# Fitting a minibinder to a DUF2383 protein

A tyrosine sits on a helix of our target, a DUF2383 domain-containing protein, offering a ring to pack against and a hydroxyl for hydrogen bonding. An 88-residue minibinder meets it and the surrounding surface with two helices. All structures and binding effects here are computed, and none has been measured.

Target sequence: MLTKVEVQKLLDKAISDHDLVIYQKMAQAISDNNIKLFNVLARREAIKESYVTKEQLQETVSNLQNTMDKMYGLLKKHDQEQTVMSHQVNSHESRISKLEVALT

Starting binder: DEDEDDEDEDDEDEEEKKERRKEHFEKLVELADELEALKKKMTEFLKKAKGMSKEEQKAKRKEHKEEFLALFKKFEALKKEIKEDLAQ

Here is the predicted structure of the unmutated complex.
């Protein structure tokens, strides 16, 4: 039978692992955007003597938009999942506490 | 005053539009650099998280979240400016 301390340790690990996965996904989104921006900059090599095209500007905006939306979505998903996980743990802790009382 | 709707646009406006596009692009690059700096902070956090208390981890995540949201707001403002300029 798991104690309250053992249940809390398992919860802390699960939350920590979930947080780390979210961070890794956000970091990857930024890295993916940097690759796309580097490709725009590489095509711009002649831009030192010319202008940025409307298309290049729009492409850069779109890539950043996708990155920002992905990161924002990950943060919202993280907040929602953390709320659900806390609710499930509180329910489990309540059930465990009731069993502890019943067992004297 | 019915005859005042003349849209006399200077032909040199094309050079101003090019310069504004360049300025907007430079600001987008700066924002991407700020995102890269945030990524470095997040990566450092990932390396150190197991040695941090639960309270410290929560505080760091809040700091990074707030930093991202500031960059998101900055991007939204810049995007609006660019959209208005491209519509002209």

That tyrosine is target Y23, surrounded by binder M42, F45, L46, R61 and H64. Each variant is compared with the parent sequence, meaning the best design up to that point.

## 1. L46F + A49I

On the binder's first helix, L46 rests against target L20, Y23 and Q24, while A49 grazes L20. Does L46F + A49I weaken binding? No, predicted binding looks unaffected.

F46 keeps target L20 and Y23 but loses Q24, and I49 only brushes S16. The added bulk seems to find little more to grip, and the parent sequence stays.

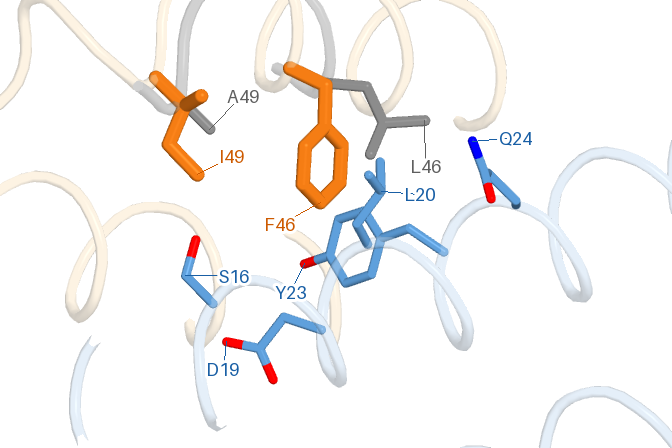
L46F + A49I near target S16, L20 and Y23, with old side chains gray, new ones orange and target residues blue. Each close-up shows one of several predicted models, with close polar atoms joined by dashes; the text follows the consensus of the predictions, so the two can differ.

## 2. F45Y + L86I

Binder F45 touches target Y23, and L86, late in the second helix, touches target K54 and Q58. How does F45Y + L86I alter the interaction? It leaves the modelled interaction essentially unaltered.

Both conservative substitutions keep the same partners, and neither is adopted.

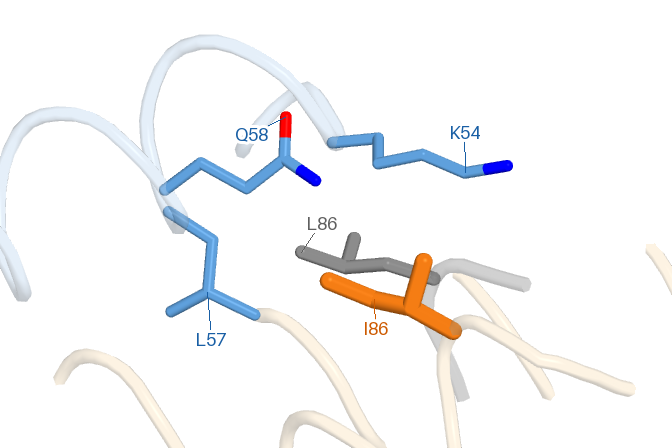
L86I beside target K54, L57 and Q58.

## 3. L46I + F72Y

Binder L46 lies against target L20, Y23 and Q24, and second-helix F72 against target M68 and Y72. If we make L46I + F72Y, do we lose affinity? No, predicted affinity is kept.

The packing partners persist, and the new hydroxyl hydrogen bonds to target D69. That bond may only repay the cost of displacing water. The parent sequence stands.

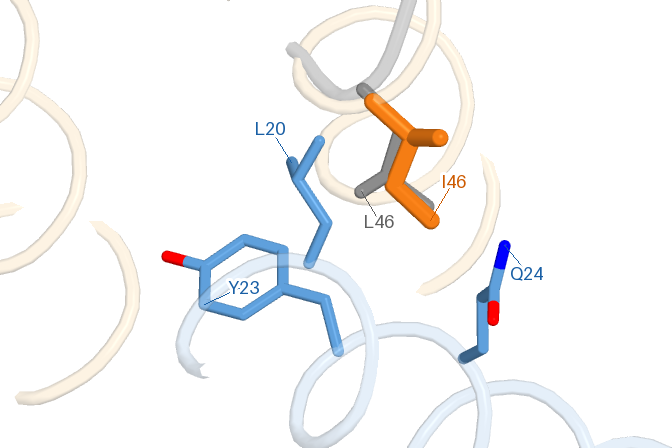
L46I beside target L20, Y23 and Q24.

## 4. E36L + K39L

In the first helix, E36 hydrogen bonds to target N34, while K39 contacts target A27 and I30 and hydrogen bonds to S31. What should E36L + K39L do to target engagement? The prediction is no real change.

L36 meets target L37 and F38, and L39 covers A27, I30 and S31. New packing may offset the lost hydrogen bonds and, elsewhere, lost salt bridges to target D12 and D79. Neither leucine is retained.

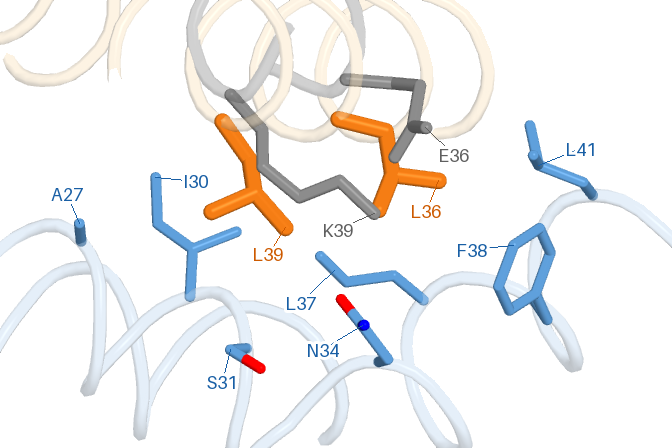
E36L + K39L near target I30, S31, N34 and L37, with the old binder overlaid on the new pose.

## 5. F25M + A49R

First-helix F25 sits against target V40, L41, V52 and T60, while A49 skims target L20. How does F25M + A49R affect complex formation? Complex formation is predicted to be favoured, and this variant becomes the parent sequence.

M25 contacts target V52, Q56, L57 and T60, R49 hydrogen bonds to target S16, and binder R21 adds packing against V52. Flexible methionine may fit better, and arginine reaches further than alanine, but their contributions cannot be separated.

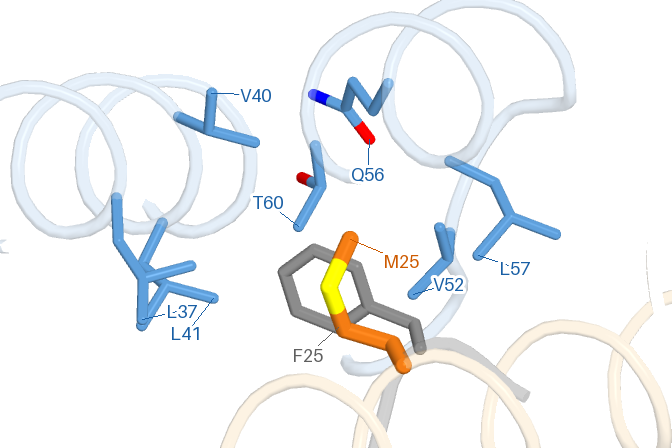
F25M among target V40, L41, V52, Q56, L57 and T60.

## 6. L31K + K65R

First-helix L31 leans on target M68, and second-helix K65 forms a salt bridge with target D79. Is it true that L31K + K65R boosts affinity? No, predicted affinity drops sharply, and the variant is discarded.

The binder can no longer be placed reliably, so its new contacts are unknown. A charge forced against nonpolar M68 is a likelier cause than exchanging one positive residue for another, though neither is tested alone.

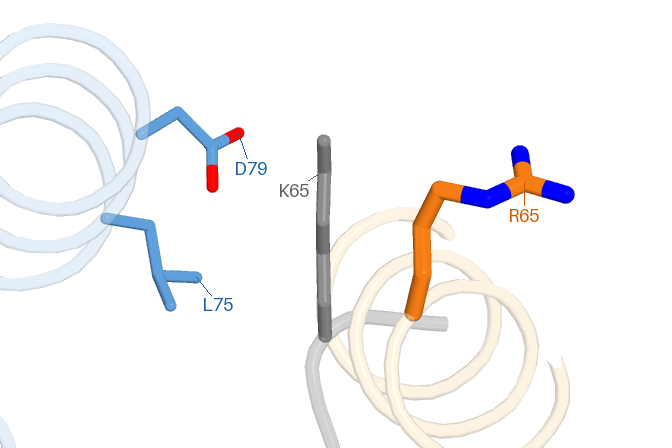
K65R near target L75 and D79, with the variant overlaid on the earlier design's pose.

## 7. M25L + M42L

Binder M25 touches target V52, Q56, L57 and T60, and M42 touches target Y23 and M26. Does M25L + M42L weaken binding? No, computed binding is about the same.

L25 keeps target V52 and T60 and trades the others for R44, while L42 keeps both partners. Leucine seems an adequate nonpolar stand-in, but the methionines remain.

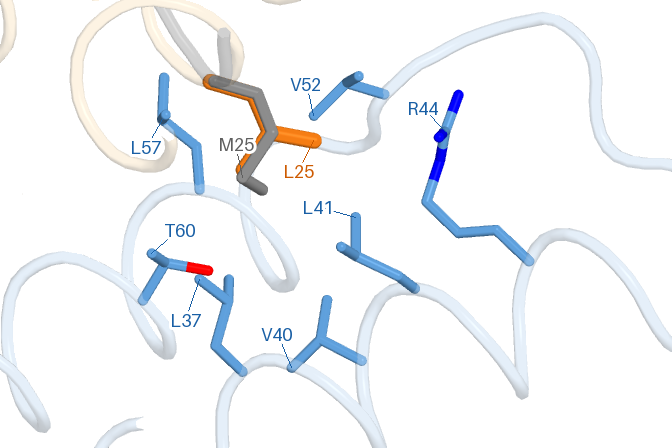
M25L near target R44, V52, L57 and T60.

## 8. K39F + R49F

Binder K39 lies across target A27 and I30 and hydrogen bonds to S31, while R49 hydrogen bonds to target S16. How does K39F + R49F alter the interaction? The predicted interaction is diminished, so the parent sequence stays.

F39 touches target I30 and S31, and F49 touches S16 and L20. Both hydrogen bonds vanish, as does the one from binder E36 to target N34. Rigid rings may suit these partly polar spots poorly.

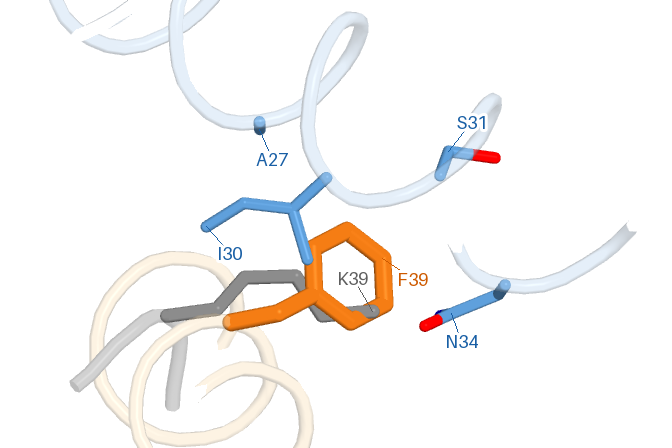
K39F beside target A27, I30, S31 and N34.

## 9. R21N + L86K

Binder R21 hydrogen bonds to the backbone of target V52 and contacts V52, K54 and L57. Binder L86 meets target K54, L57 and Q58. Do we lose affinity with R21N + L86K? No, affinity is expected to hold.

N21 preserves the backbone bond, while K86 brings a like charge near target K54. Flexible lysines may ease that repulsion. Neither substitution is kept.

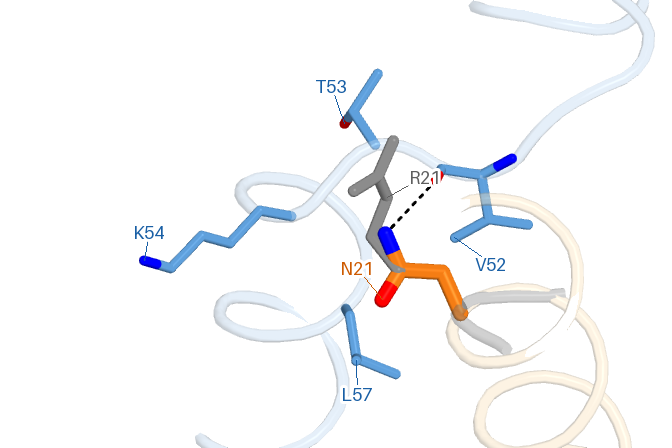
R21N near target V52, K54 and L57.

## 10. K22F + K54A

First-helix K22 hardly reaches target S50 and V52, and the binder's own K54, on the second helix, forms a salt bridge with target D12. What does K22F + K54A mean for engagement? Probably no change, by the prediction.

F22 only grazes target R44 and V52. A54 still touches D12 without the salt bridge, suggesting that this charge pair is dispensable. The parent sequence is unchanged.

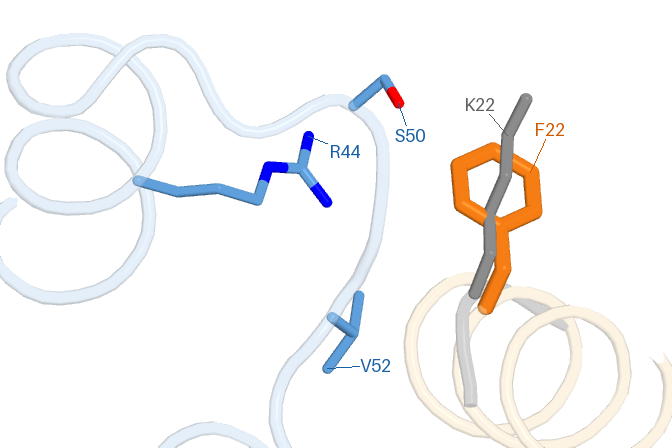
K22F near target R44, S50 and V52.

## 11. R21Q + K39F

Binder R21 hydrogen bonds to the target V52 backbone and K39 to target S31, each with packing alongside. How does R21Q + K39F affect complex formation? It is predicted to be disfavoured, and the variant is dropped.

Q21 retains only target L57, while F39 contacts A27, I30 and S31 without a hydrogen bond. Binder V29 loses target L37, as in variant 8. The shared K39F is a suspect, perhaps for its bulk, since variant 4 tolerates leucine there. R21Q may also contribute.

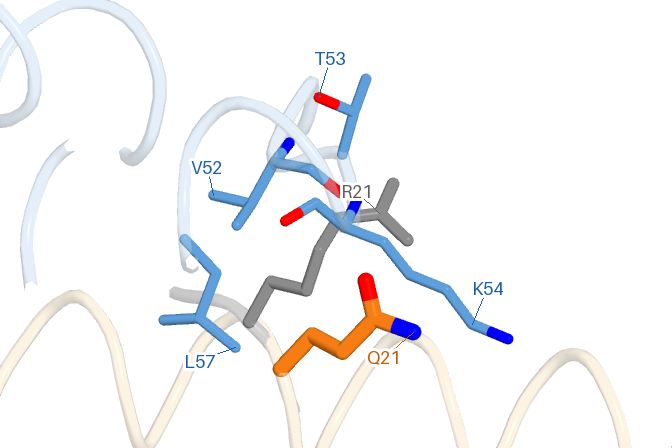
R21Q near target V52, K54 and L57.

## 12. H24Y + R61H

First-helix H24 touches target L57, and second-helix R61 forms a salt bridge with target D19. Is it true that H24Y + R61H raises affinity? No, computed affinity goes down, and the parent sequence stands.

Y24 still touches L57. H61 contacts D19 and hydrogen bonds to target Y23, but the salt bridge is gone. Losing that charge pair plausibly matters, although binder L31 also loses target M68.

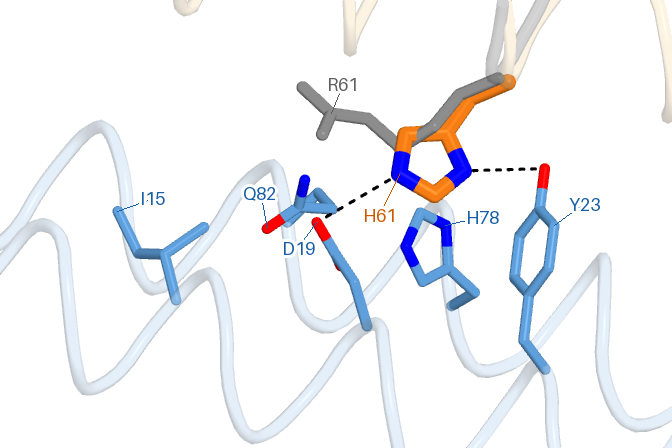
R61H near target D19, Y23 and H78.

## 13. R61K + F72R

Binder R61 pairs with target D19, and F72 rests on target M68. Does R61K + F72R weaken binding? No, it is predicted to strengthen it, and this becomes the parent sequence.

K61 keeps the salt bridge, and R72 lies against both target M68 and Y72. Arginine's long chain and flat tip can suit an aromatic neighbour, and lysine may fit D19 better. Either could account for the gain.

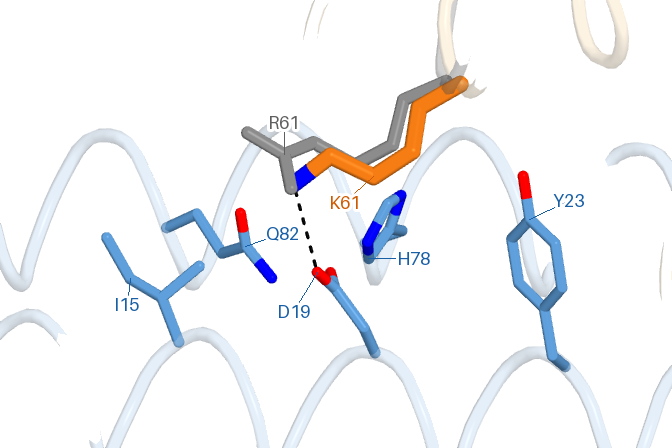
R61K near target D19, Y23 and H78.

## 14. K18R + D33E

Neither K18 nor D33, both on the binder's first helix, now has a consistent target contact. How does K18R + D33E alter the interaction? It leaves the predicted interaction much as it is.

R18 reaches target Y51 and E33 forms a salt bridge with target R44. These contacts may be too exposed to add much, and neither substitution is adopted.

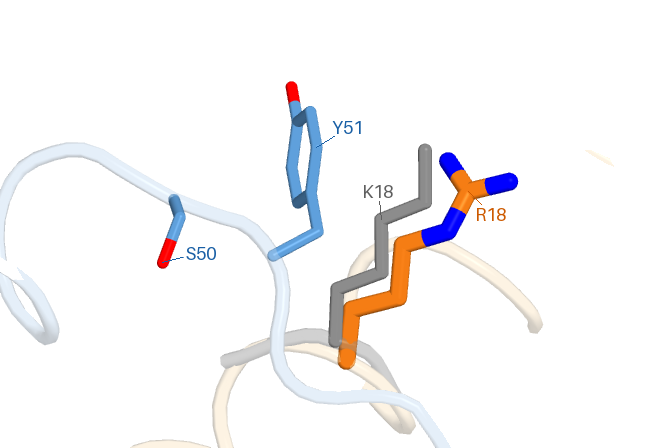
K18R beside target S50 and Y51.

## 15. D33E + L46M

Binder D33 lacks a regular partner, while L46 touches target L20 and Y23. If we make D33E + L46M, do we lose affinity? No, modelled affinity is kept.

M46 holds both partners and adds target Q24. E33 finds no lasting contact this time, suggesting that its earlier salt bridge is fragile. The parent sequence stays.

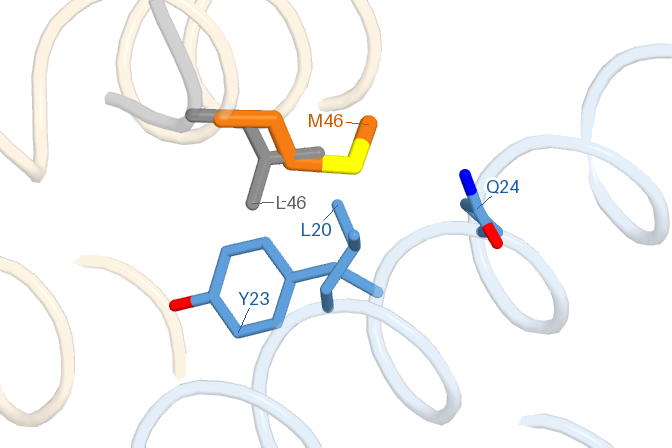
L46M beside target L20, Y23 and Q24.

## 16. K54I + K61R

Binder K54 and K61 form salt bridges with target D12 and D19, respectively. What follows for engagement from K54I + K61R? Weaker engagement is predicted, and the variant is set aside.

I54 touches D12 without a salt bridge, R61 keeps its bridge, and binder R49 loses a hydrogen bond to the target S16 backbone. Because variant 10 tolerates alanine at 54, lost charge alone is an unlikely explanation. Branched isoleucine may fit poorly, or lysine may be preferable at 61.

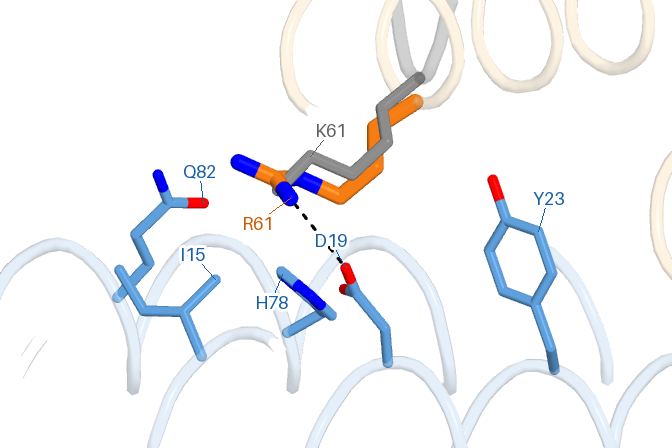
K61R near target D19, Y23 and H78.

## 17. K18R + R21K

Binder K18 has no firm partner, while R21 contacts target V52, K54 and L57 and hydrogen bonds to the V52 backbone. How does K18R + R21K affect complex formation? It is predicted to be largely unaffected.

R18 meets target Y51, and K21 keeps the packing without the backbone bond, which therefore seems optional. Neither substitution is kept.

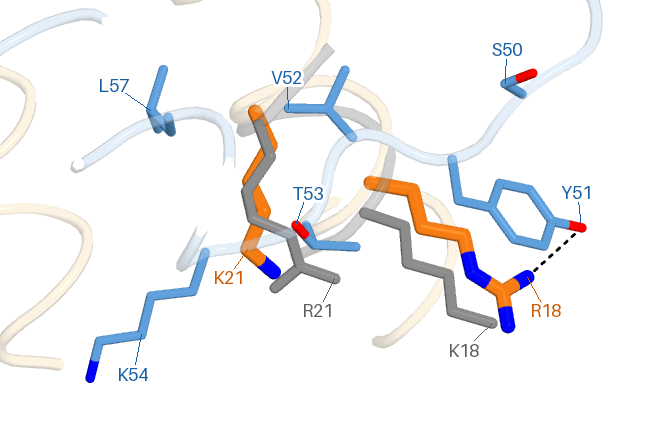
K18R + R21K near target Y51, V52, K54 and L57.

## What this target wants from a binder

The best design is variant 13, carrying F25M + A49R + R61K + F72R. It is predicted to bind far better than the starting binder, with a confidently modelled interface.

Final sequence: DEDEDDEDEDDEDEEEKKERRKEHMEKLVELADELEALKKKMTEFLKKRKGMSKEEQKAKKKEHKEEFLALRKKFEALKKEIKEDLAQ

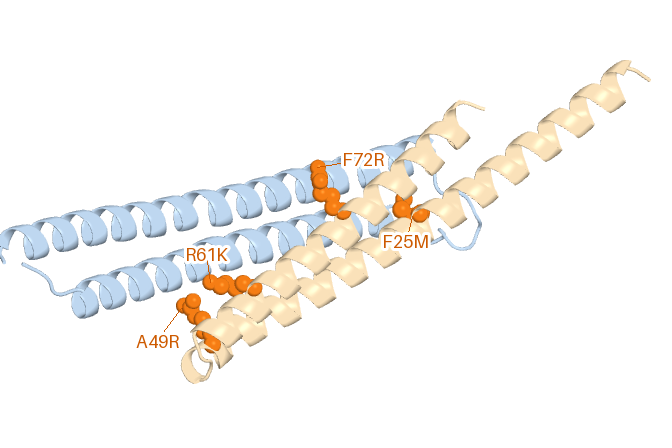
The final complex, with the target pale blue, the binder pale orange and the side chains of F25M + A49R + R61K + F72R as orange spheres.

The predictions favour a long nonpolar core. Binder L28, L31, L35, F68, F75 and I82 cover the target face running through L57, V61, L64 and M68. Binder M42, F45, L46 and H64 enclose target Y23. Positions 42, 45 and 46 accept the similar side chains tried, with no clear gain.

Around that core, the predictions favour long, flexible side chains: methionine at 25 against target V52 and T60, arginine at 49 reaching S16, lysine at 61 paired with D19, and arginine at 72 against M68 and Y72. These arrive in pairs, so individual credit remains uncertain. Extra contacts from binder positions 18 and 33 appear to add little.

Judging from the paired substitutions, the predictions favour avoiding a charge at binder position 31, an aromatic ring at 39, possibly isoleucine at 54, and loss of the positive charge that faces target D19.